# Nanobody variants against NusB

The target is the transcription antitermination protein NusB from Ureaplasma.

Target sequence: MKQVLSQRQKRIKLFQFIYSYIMYKVDHQRALDRAVEMFSEGLDWLPAAEYYLENQKTLVTEIQPYLKDGWIWERLPYAEQALMLAILSESKTLKTPKSIIINEAVEIIKDFCDLKSYKYINSVLDAILK

Starting nanobody, numbered sequentially rather than by an antibody scheme: QVQLQESGGGSVQAGGSLTLSCAASGYTDSIKLMGWFRQAPGKENEGVAAIRISDGFTTYADSVKGRFTISRDNAKDTVYLRMNSLKPEDTAIYYCASYAIDRAEGRLYSYWGQGTQVTVSS

Co-folded model of the target and the binder:
Amino acid sequence: MKQVLSQRQKRIKLFQFIYSYIMYKVDHQRALDRAVEMFSEGLDWLPAAEYYLENQKTLVTEIQPYLKDGWIWERLPYAEQALMLAILSESKTLKTPKSIIINEAVEIIKDFCDLKSYKYINSVLDAILK
Amino acid sequence: QVQLQESGGGSVQAGGSLTLSCAASGYTDSIKLMGWFRQAPGKENEGVAAIRISDGFTTYADSVKGRFTISRDNAKDTVYLRMNSLKPEDTAIYYCASYAIDRAEGRLYSYWGQGTQVTVSS
Repeated sequence: MKQVLSQRQKRIKLFQFIYSYIMYKVDHQRALDRAVEMFSEGLDWLPAAEYYLENQKTLVTEIQPYLKDGWIWERLPYAEQALMLAILSESKTLKTPKSIIINEAVEIIKDFCDLKSYKYINSVLDAILK
Repeated sequence: QVQLQESGGGSVQAGGSLTLSCAASGYTDSIKLMGWFRQAPGKENEGVAAIRISDGFTTYADSVKGRFTISRDNAKDTVYLRMNSLKPEDTAIYYCASYAIDRAEGRLYSYWGQGTQVTVSS
């Protein structure tokens, strides 16, 4: 049985892909295989996963200036890291309007992140999204 | 490097059928996923169907389920899109896409054909 994923479900799938990559220190070759496996459903989102794998360092560099002074990317909880990377990768590859992206980020925060991070993450996302 | 060549497009009356084919050449052993996208004038690209090379798993857009079938000929590195019960809204340029992993570079690449026109008249 084949199941069609909503855009929200595909966004959560990208978040989970990046989260597991960071959390479990997935080796790069296996991450390539996982991208194909995970996004053979939701094919329109494979470019976002591809972009993340190719541009990890660049994405962090783009986010870093908008963290609070003295904050270090590597010390952020992995879920917050994965959320910001997923949202930025979506922004770079899909045409999702900024207002929709920010609203959807709130839904991921509710399910997967510390709610205390809400205002901080929204501030960072508002600053980096066009 | 992978090259894709589509064929089988054309004009057909509503209710008719067409089969598109996409032949892959080059480093085809690196291909892990092949699929079809379509783009109608003034609309965004839409994923239509995909087939995973490792196990033959297929997926379809809701708009084409039950009418379109993707299949693969392993011997020829060719995928097919059988389109039945065609409707005017299926009119679009159909693009074949393949996704390949280059292990030496550690990168995932997408390759695209030039597209083939399908026109469905009422």

All structures and outcomes here are computed predictions, with no binding measurements behind them.

1. The binder's CDR3 residue R103 hydrogen-bonds to target Q29 and forms a salt bridge with D33, while its R107 pairs with target E54. What do R103F and R107Y do? They are predicted to weaken binding greatly, and no reliable pose emerges. Neutral rings cannot replace either salt bridge, which is a likely cause.

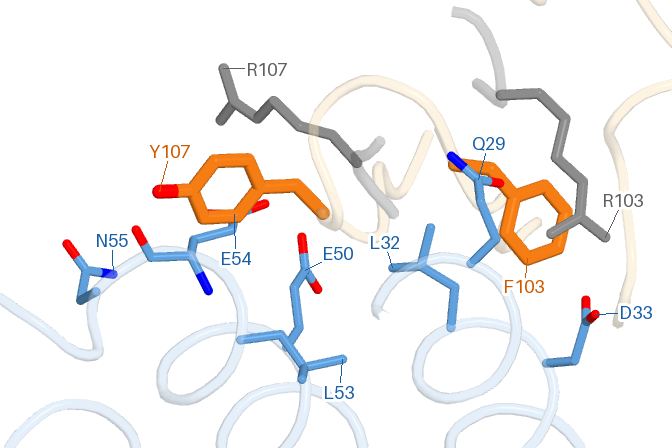
R103F and R107Y overlaid on the earlier pose near target Q29, D33 and E54, with old side chains gray, new ones orange and target residues blue. Throughout, dashed lines are the polar contacts of just the one model drawn; some don't hold up in repeat predictions, and the text doesn't count them.

2. In CDR3, the backbone of G106 hydrogen-bonds to target H28, and binder Y109 grazes target E50. How does G106D with Y109S fare? This variant badly underperforms the start in silico, and its placement is uncertain. Aspartate may restrict a turn that needs glycine, though the two changes cannot be separated.

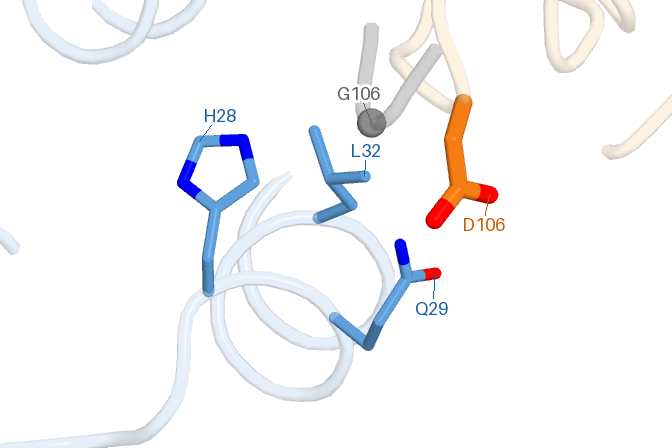
G106D overlaid on the earlier pose near target H28, Q29 and L32.

3. Binder L108 rests against target L46 and E50, and binder G106 bonds to target H28. What if both grow, through G106Y and L108W? The result is far inferior to the start by the score. No dependable pose is found, perhaps because two large rings crowd the loop.

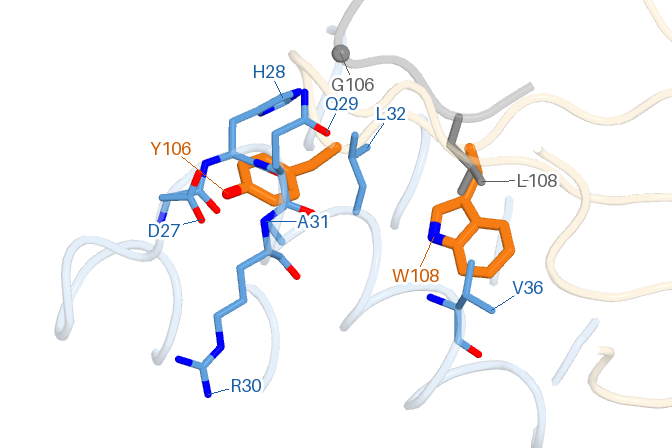
G106Y and L108W overlaid on the earlier pose near target H28, L32 and V36.

4. CDR3 residue Y99 lies against target L43 and L46, and binder Y109 skims target E50. What follows from Y99A with Y109E? The pair is predicted to destabilize the complex severely, so the start remains the working design. The pose is unresolved, but the new glutamate may be repelled by this acidic part of NusB.

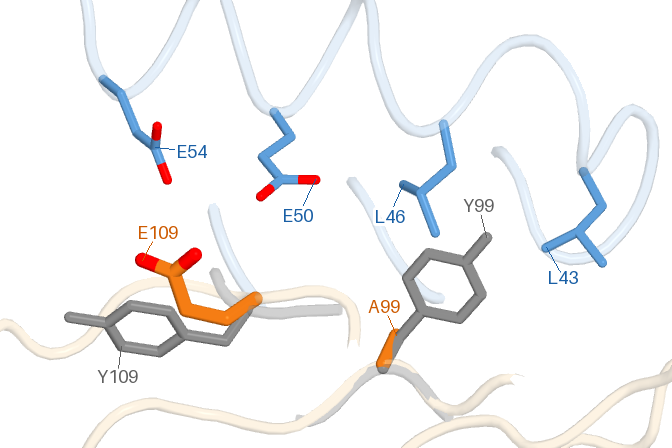
Y99A and Y109E overlaid on the earlier pose near target L43, L46, E50 and E54.

5. What if the same two tyrosines change through Y99A and Y109L? This variant outperforms the start in silico and becomes the working design. The pose shifts, with A99 meeting target V36 and L109 brushing target L46. Binder R107 gains a salt bridge to target E50, while binder R52 loses its hydrogen bond to target S40. Since variant 4 also carries Y99A, leucine suits position 109 better than glutamate, although the value of Y99A alone is unknown.

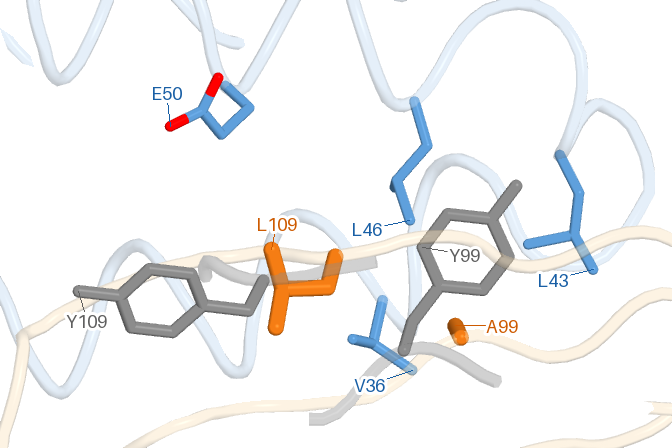
Y99A and Y109L with target V36, L43, L46 and E50.

6. Binder L109 and S110 sit lightly by target L46, with S110 also near target L43 and P47. What is the effect of L109Y and S110T? They are predicted to weaken binding sharply. T110 meets target P47, but Y109 finds no lasting partner, and binder R103 loses some hydrogen bonds to target Q29. The pose shifts, possibly pushed by the added bulk.

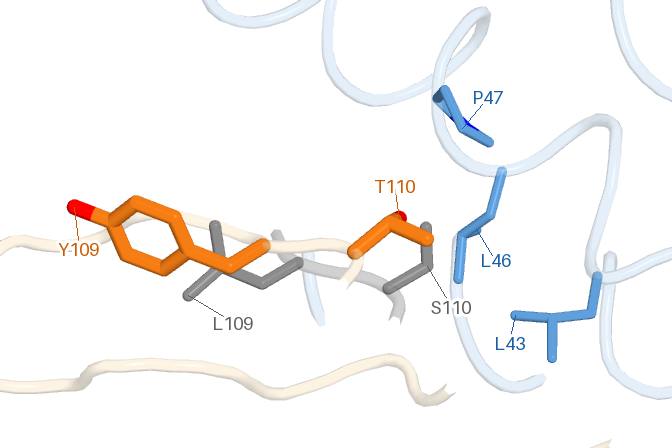
L109Y and S110T with target L43, L46 and P47.

7. In CDR2, A50 only grazes target S40, and binder R52 now has no consistent contact. How do A50Y and R52K compare? The variant is superior by the score, and both changes are kept. Y50 lies against target V4, E41, G42 and L43, while K52 forms a salt bridge with target E37. Filling spare room and pairing charges could each contribute.

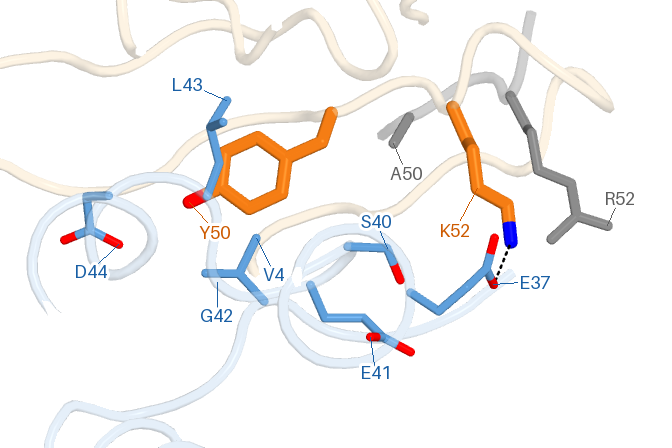
A50Y and R52K with target V4, E37, E41, G42 and L43.

8. Binder F57 in CDR2 leans on target K2, while binder L108 contacts target L46 and E50. What comes of F57V and L108I? Together they are predicted to stabilize the complex, and both join the working design. V57 still meets K2, and I108 adds target L32 to the leucine's contacts. Isoleucine may fit this hydrophobic patch better, but neither change is tested alone.

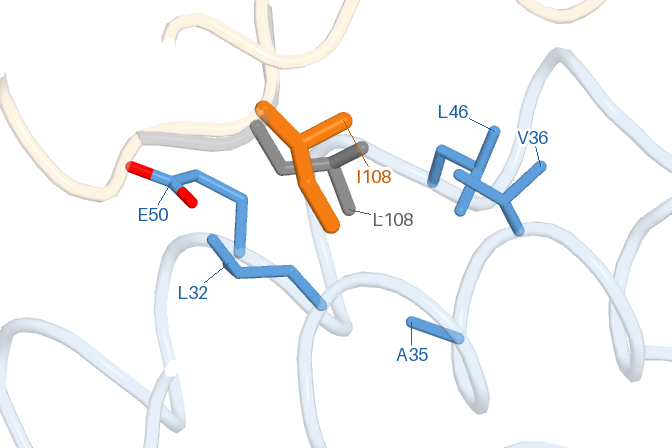
L108I with target L32, L46 and E50.

9. Binder R103 bonds to target Q29 and D33, and binder I108 sits among target L32, L46 and E50. What happens with R103Y and I108F? The variant underperforms the working design by a wide margin in silico. F108 also reaches target A35 and V36, but Y103 gives up the salt bridge and some bonds to Q29, and binder R107 loses packing. The extra hydrophobic contact apparently cannot repay those losses.

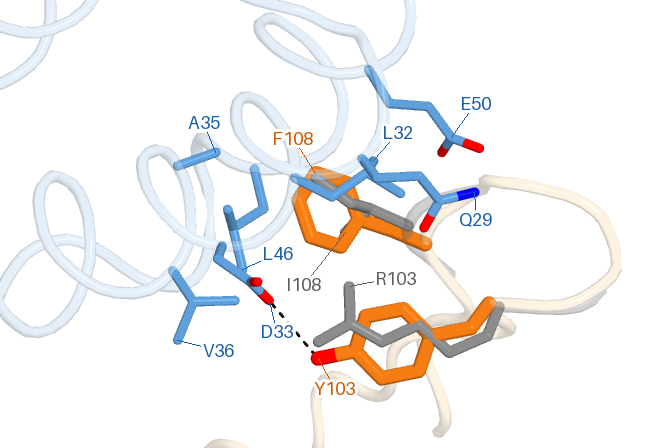
R103Y and I108F with target Q29, D33, A35, V36 and L46.

10. Binder A99 now just brushes target L46, while binder R107 forms salt bridges with target E50 and E54. Where do A99G and R107N lead? They are predicted to destabilize the complex greatly. Both new residues make only faint contact. Short, neutral asparagine cannot pair with the glutamates, a probable cost, and glycine may loosen the loop.

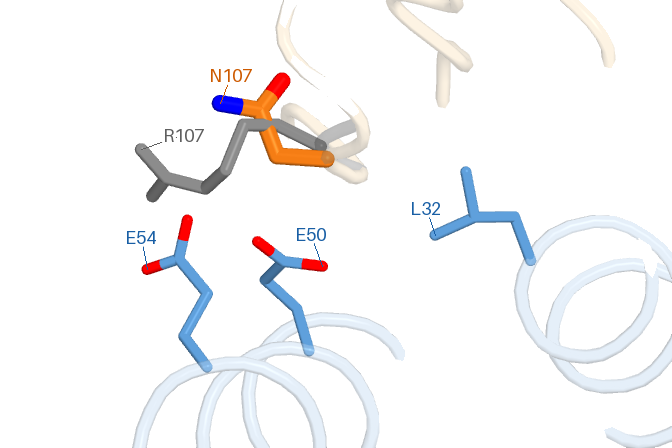
R107N with target L32, E50 and E54.

11. Binder Y50 covers target V4, E41 and L43, and binder R107 holds target E50 and E54. What about Y50N with R107Q? This variant is inferior by the score. N50 only skims the surface the ring covered, and Q107 touches E50 without a salt bridge. Lost packing and lost charge plausibly both count.

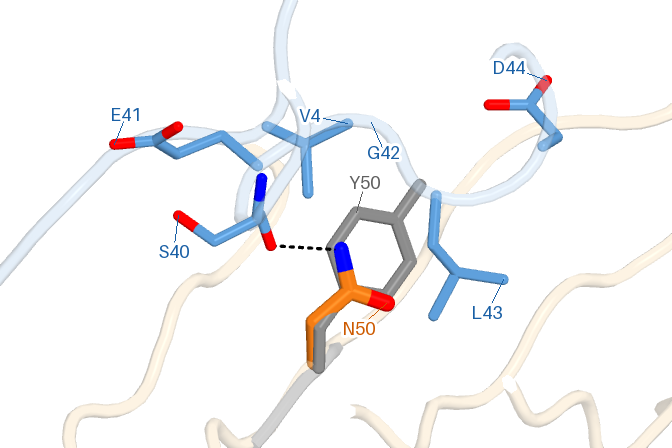
Y50N with target V4, E41 and L43.

12. In CDR1, L33 nestles against target V36, S40 and L43. What if L33P accompanies R107Q, again replacing the partner of target E50 and E54? The combination is predicted to weaken binding drastically, leaving no trustworthy pose. With R107Q shared, L33P looks more costly than Y50N, perhaps because proline distorts the backbone.

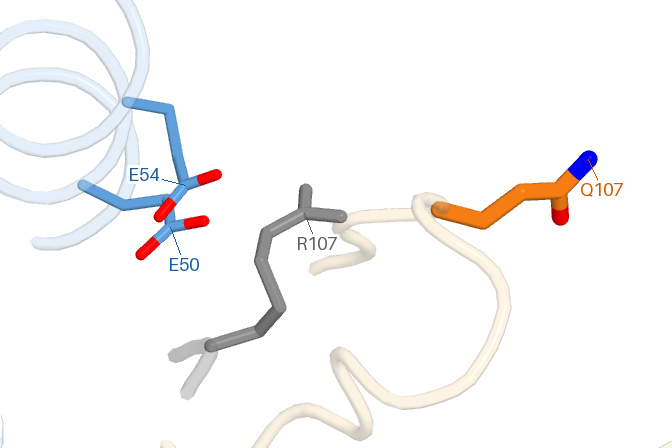
R107Q overlaid on the earlier pose near target E50 and E54.

13. Binder R107 and I108 together contact target L32, L46, E50 and E54. How does shortening them through R107G and I108V turn out? The variant underperforms heavily in silico and cannot be placed with confidence. It probably suffers from losing the charge, and valine may fill the hydrophobic patch less fully.

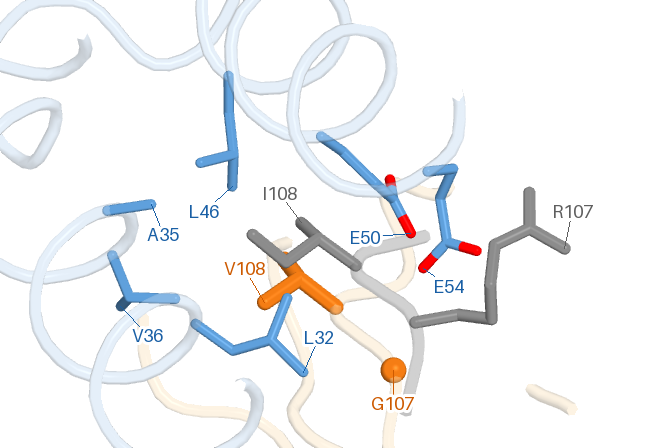
R107G and I108V with target L32, L46, E50 and E54.

14. Binder R107 pairs with target E50 and E54, while binder S110 scarcely reaches target P47. What do R107W and S110Y bring? By the score, the variant is far inferior. In a shifted pose, Y110 rests on target L46 and P47, but W107 makes only glancing contact. Aromatic bulk seems a poor substitute for the salt bridges.

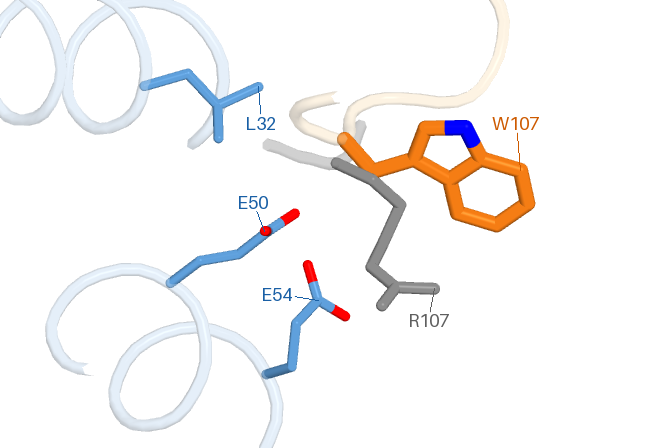
R107W with target L32, E50 and E54.

15. In CDR2, Y50 contacts target V4, E41 and L43, and binder T58 bonds backbone to backbone with target K2. How do Y50F and T58R perform? They roughly tie with the working design in silico and are not adopted. The contacts persist, suggesting that position 50 relies on its ring more than its hydroxyl, and position 58 on its backbone.

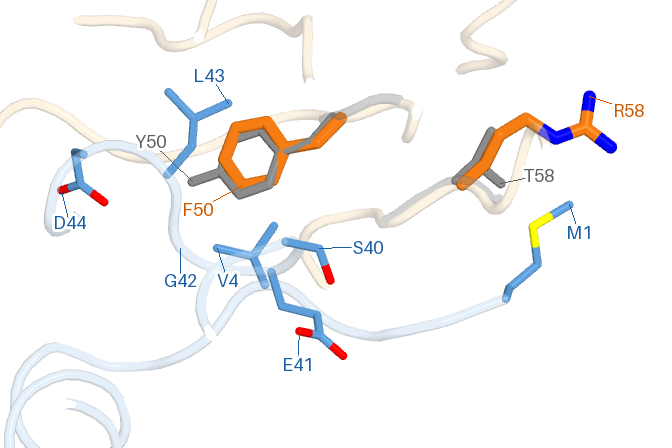
Y50F and T58R with target M1, V4, E41 and L43.

16. Binder T58 and G106 use their backbones to bond to target K2 and H28, respectively. What results from T58W and G106R? They are predicted to weaken binding. Both bonds survive, and W58 and R106 add packing against target M1 and H28, so the contacts do not explain the decline.

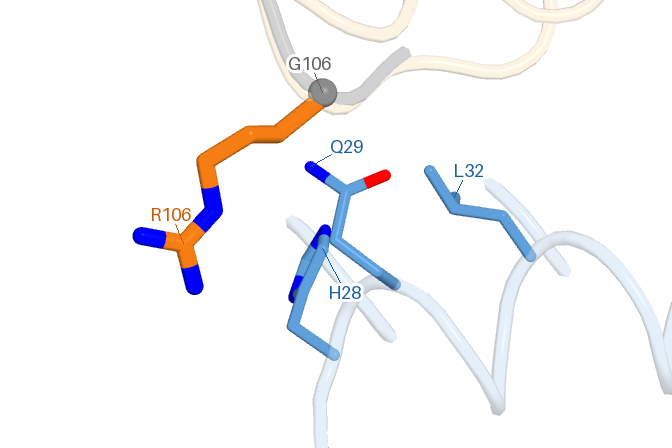
G106R with target H28, Q29 and L32.

17. CDR1 residue K32 leans on target V36, while CDR3 residue S98 has no regular target partner. What do K32S and S98N do? The variant underperforms the working design in silico. S32 still meets V36 and N98 grazes target L43, leaving no clear cause in the contacts.

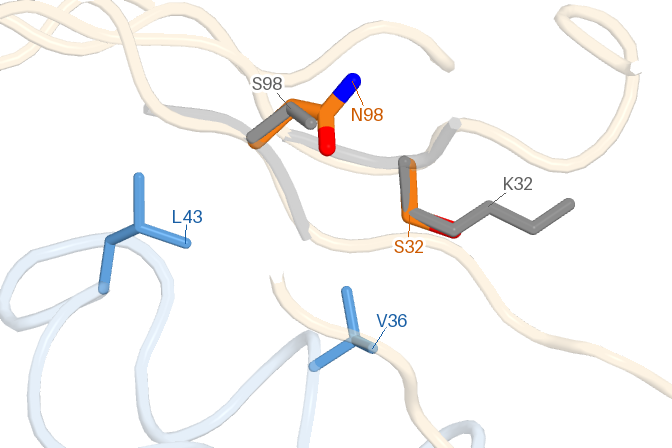
K32S and S98N with target V36 and L43.

The best design is variant 8, which carries A50Y, R52K, F57V, Y99A, L108I and Y109L. It is far superior to the start by the score, and its interface is modelled with confidence.

Its sequence: QVQLQESGGGSVQAGGSLTLSCAASGYTDSIKLMGWFRQAPGKENEGVAYIKISDGVTTYADSVKGRFTISRDNAKDTVYLRMNSLKPEDTAIYYCASAAIDRAEGRILSYWGQGTQVTVSS

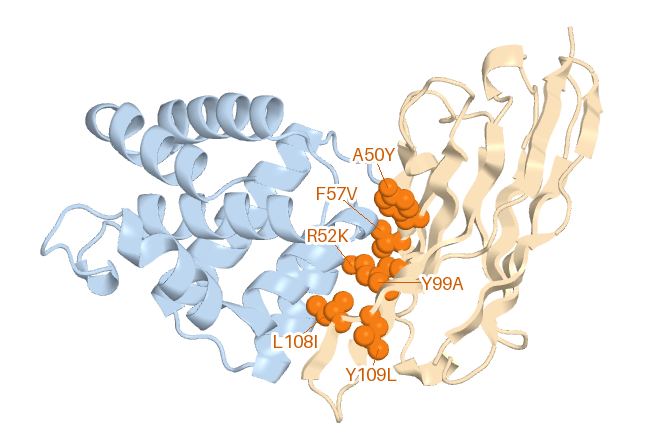
The whole final complex, with the target pale blue, the binder pale orange and side chains that differ from the start as orange spheres.

Against NusB, the predictions favor a CDR3 with arginine at 103 for target Q29 and D33, and arginine at 107 for target E50 and E54. Every variant replacing either does worse, though always alongside another change. They also favor glycine at 106 beside target H28, and medium aliphatic side chains at 101 and 108 for the patch formed by target L32, V36 and L46. Alanine at 99 and leucine at 109 are favored as a pair.

Elsewhere, the preferred binder has leucine at 33 and an aromatic ring at 50, both against target L43, with lysine at 52 facing target E37. Binder positions 57 to 62 hold the target's N-terminal segment, partly through backbone hydrogen bonds. The paired changes argue against removing CDR3's positive charges, adding acids at 106 or 109, putting large rings at 106 to 110, or placing proline at 33.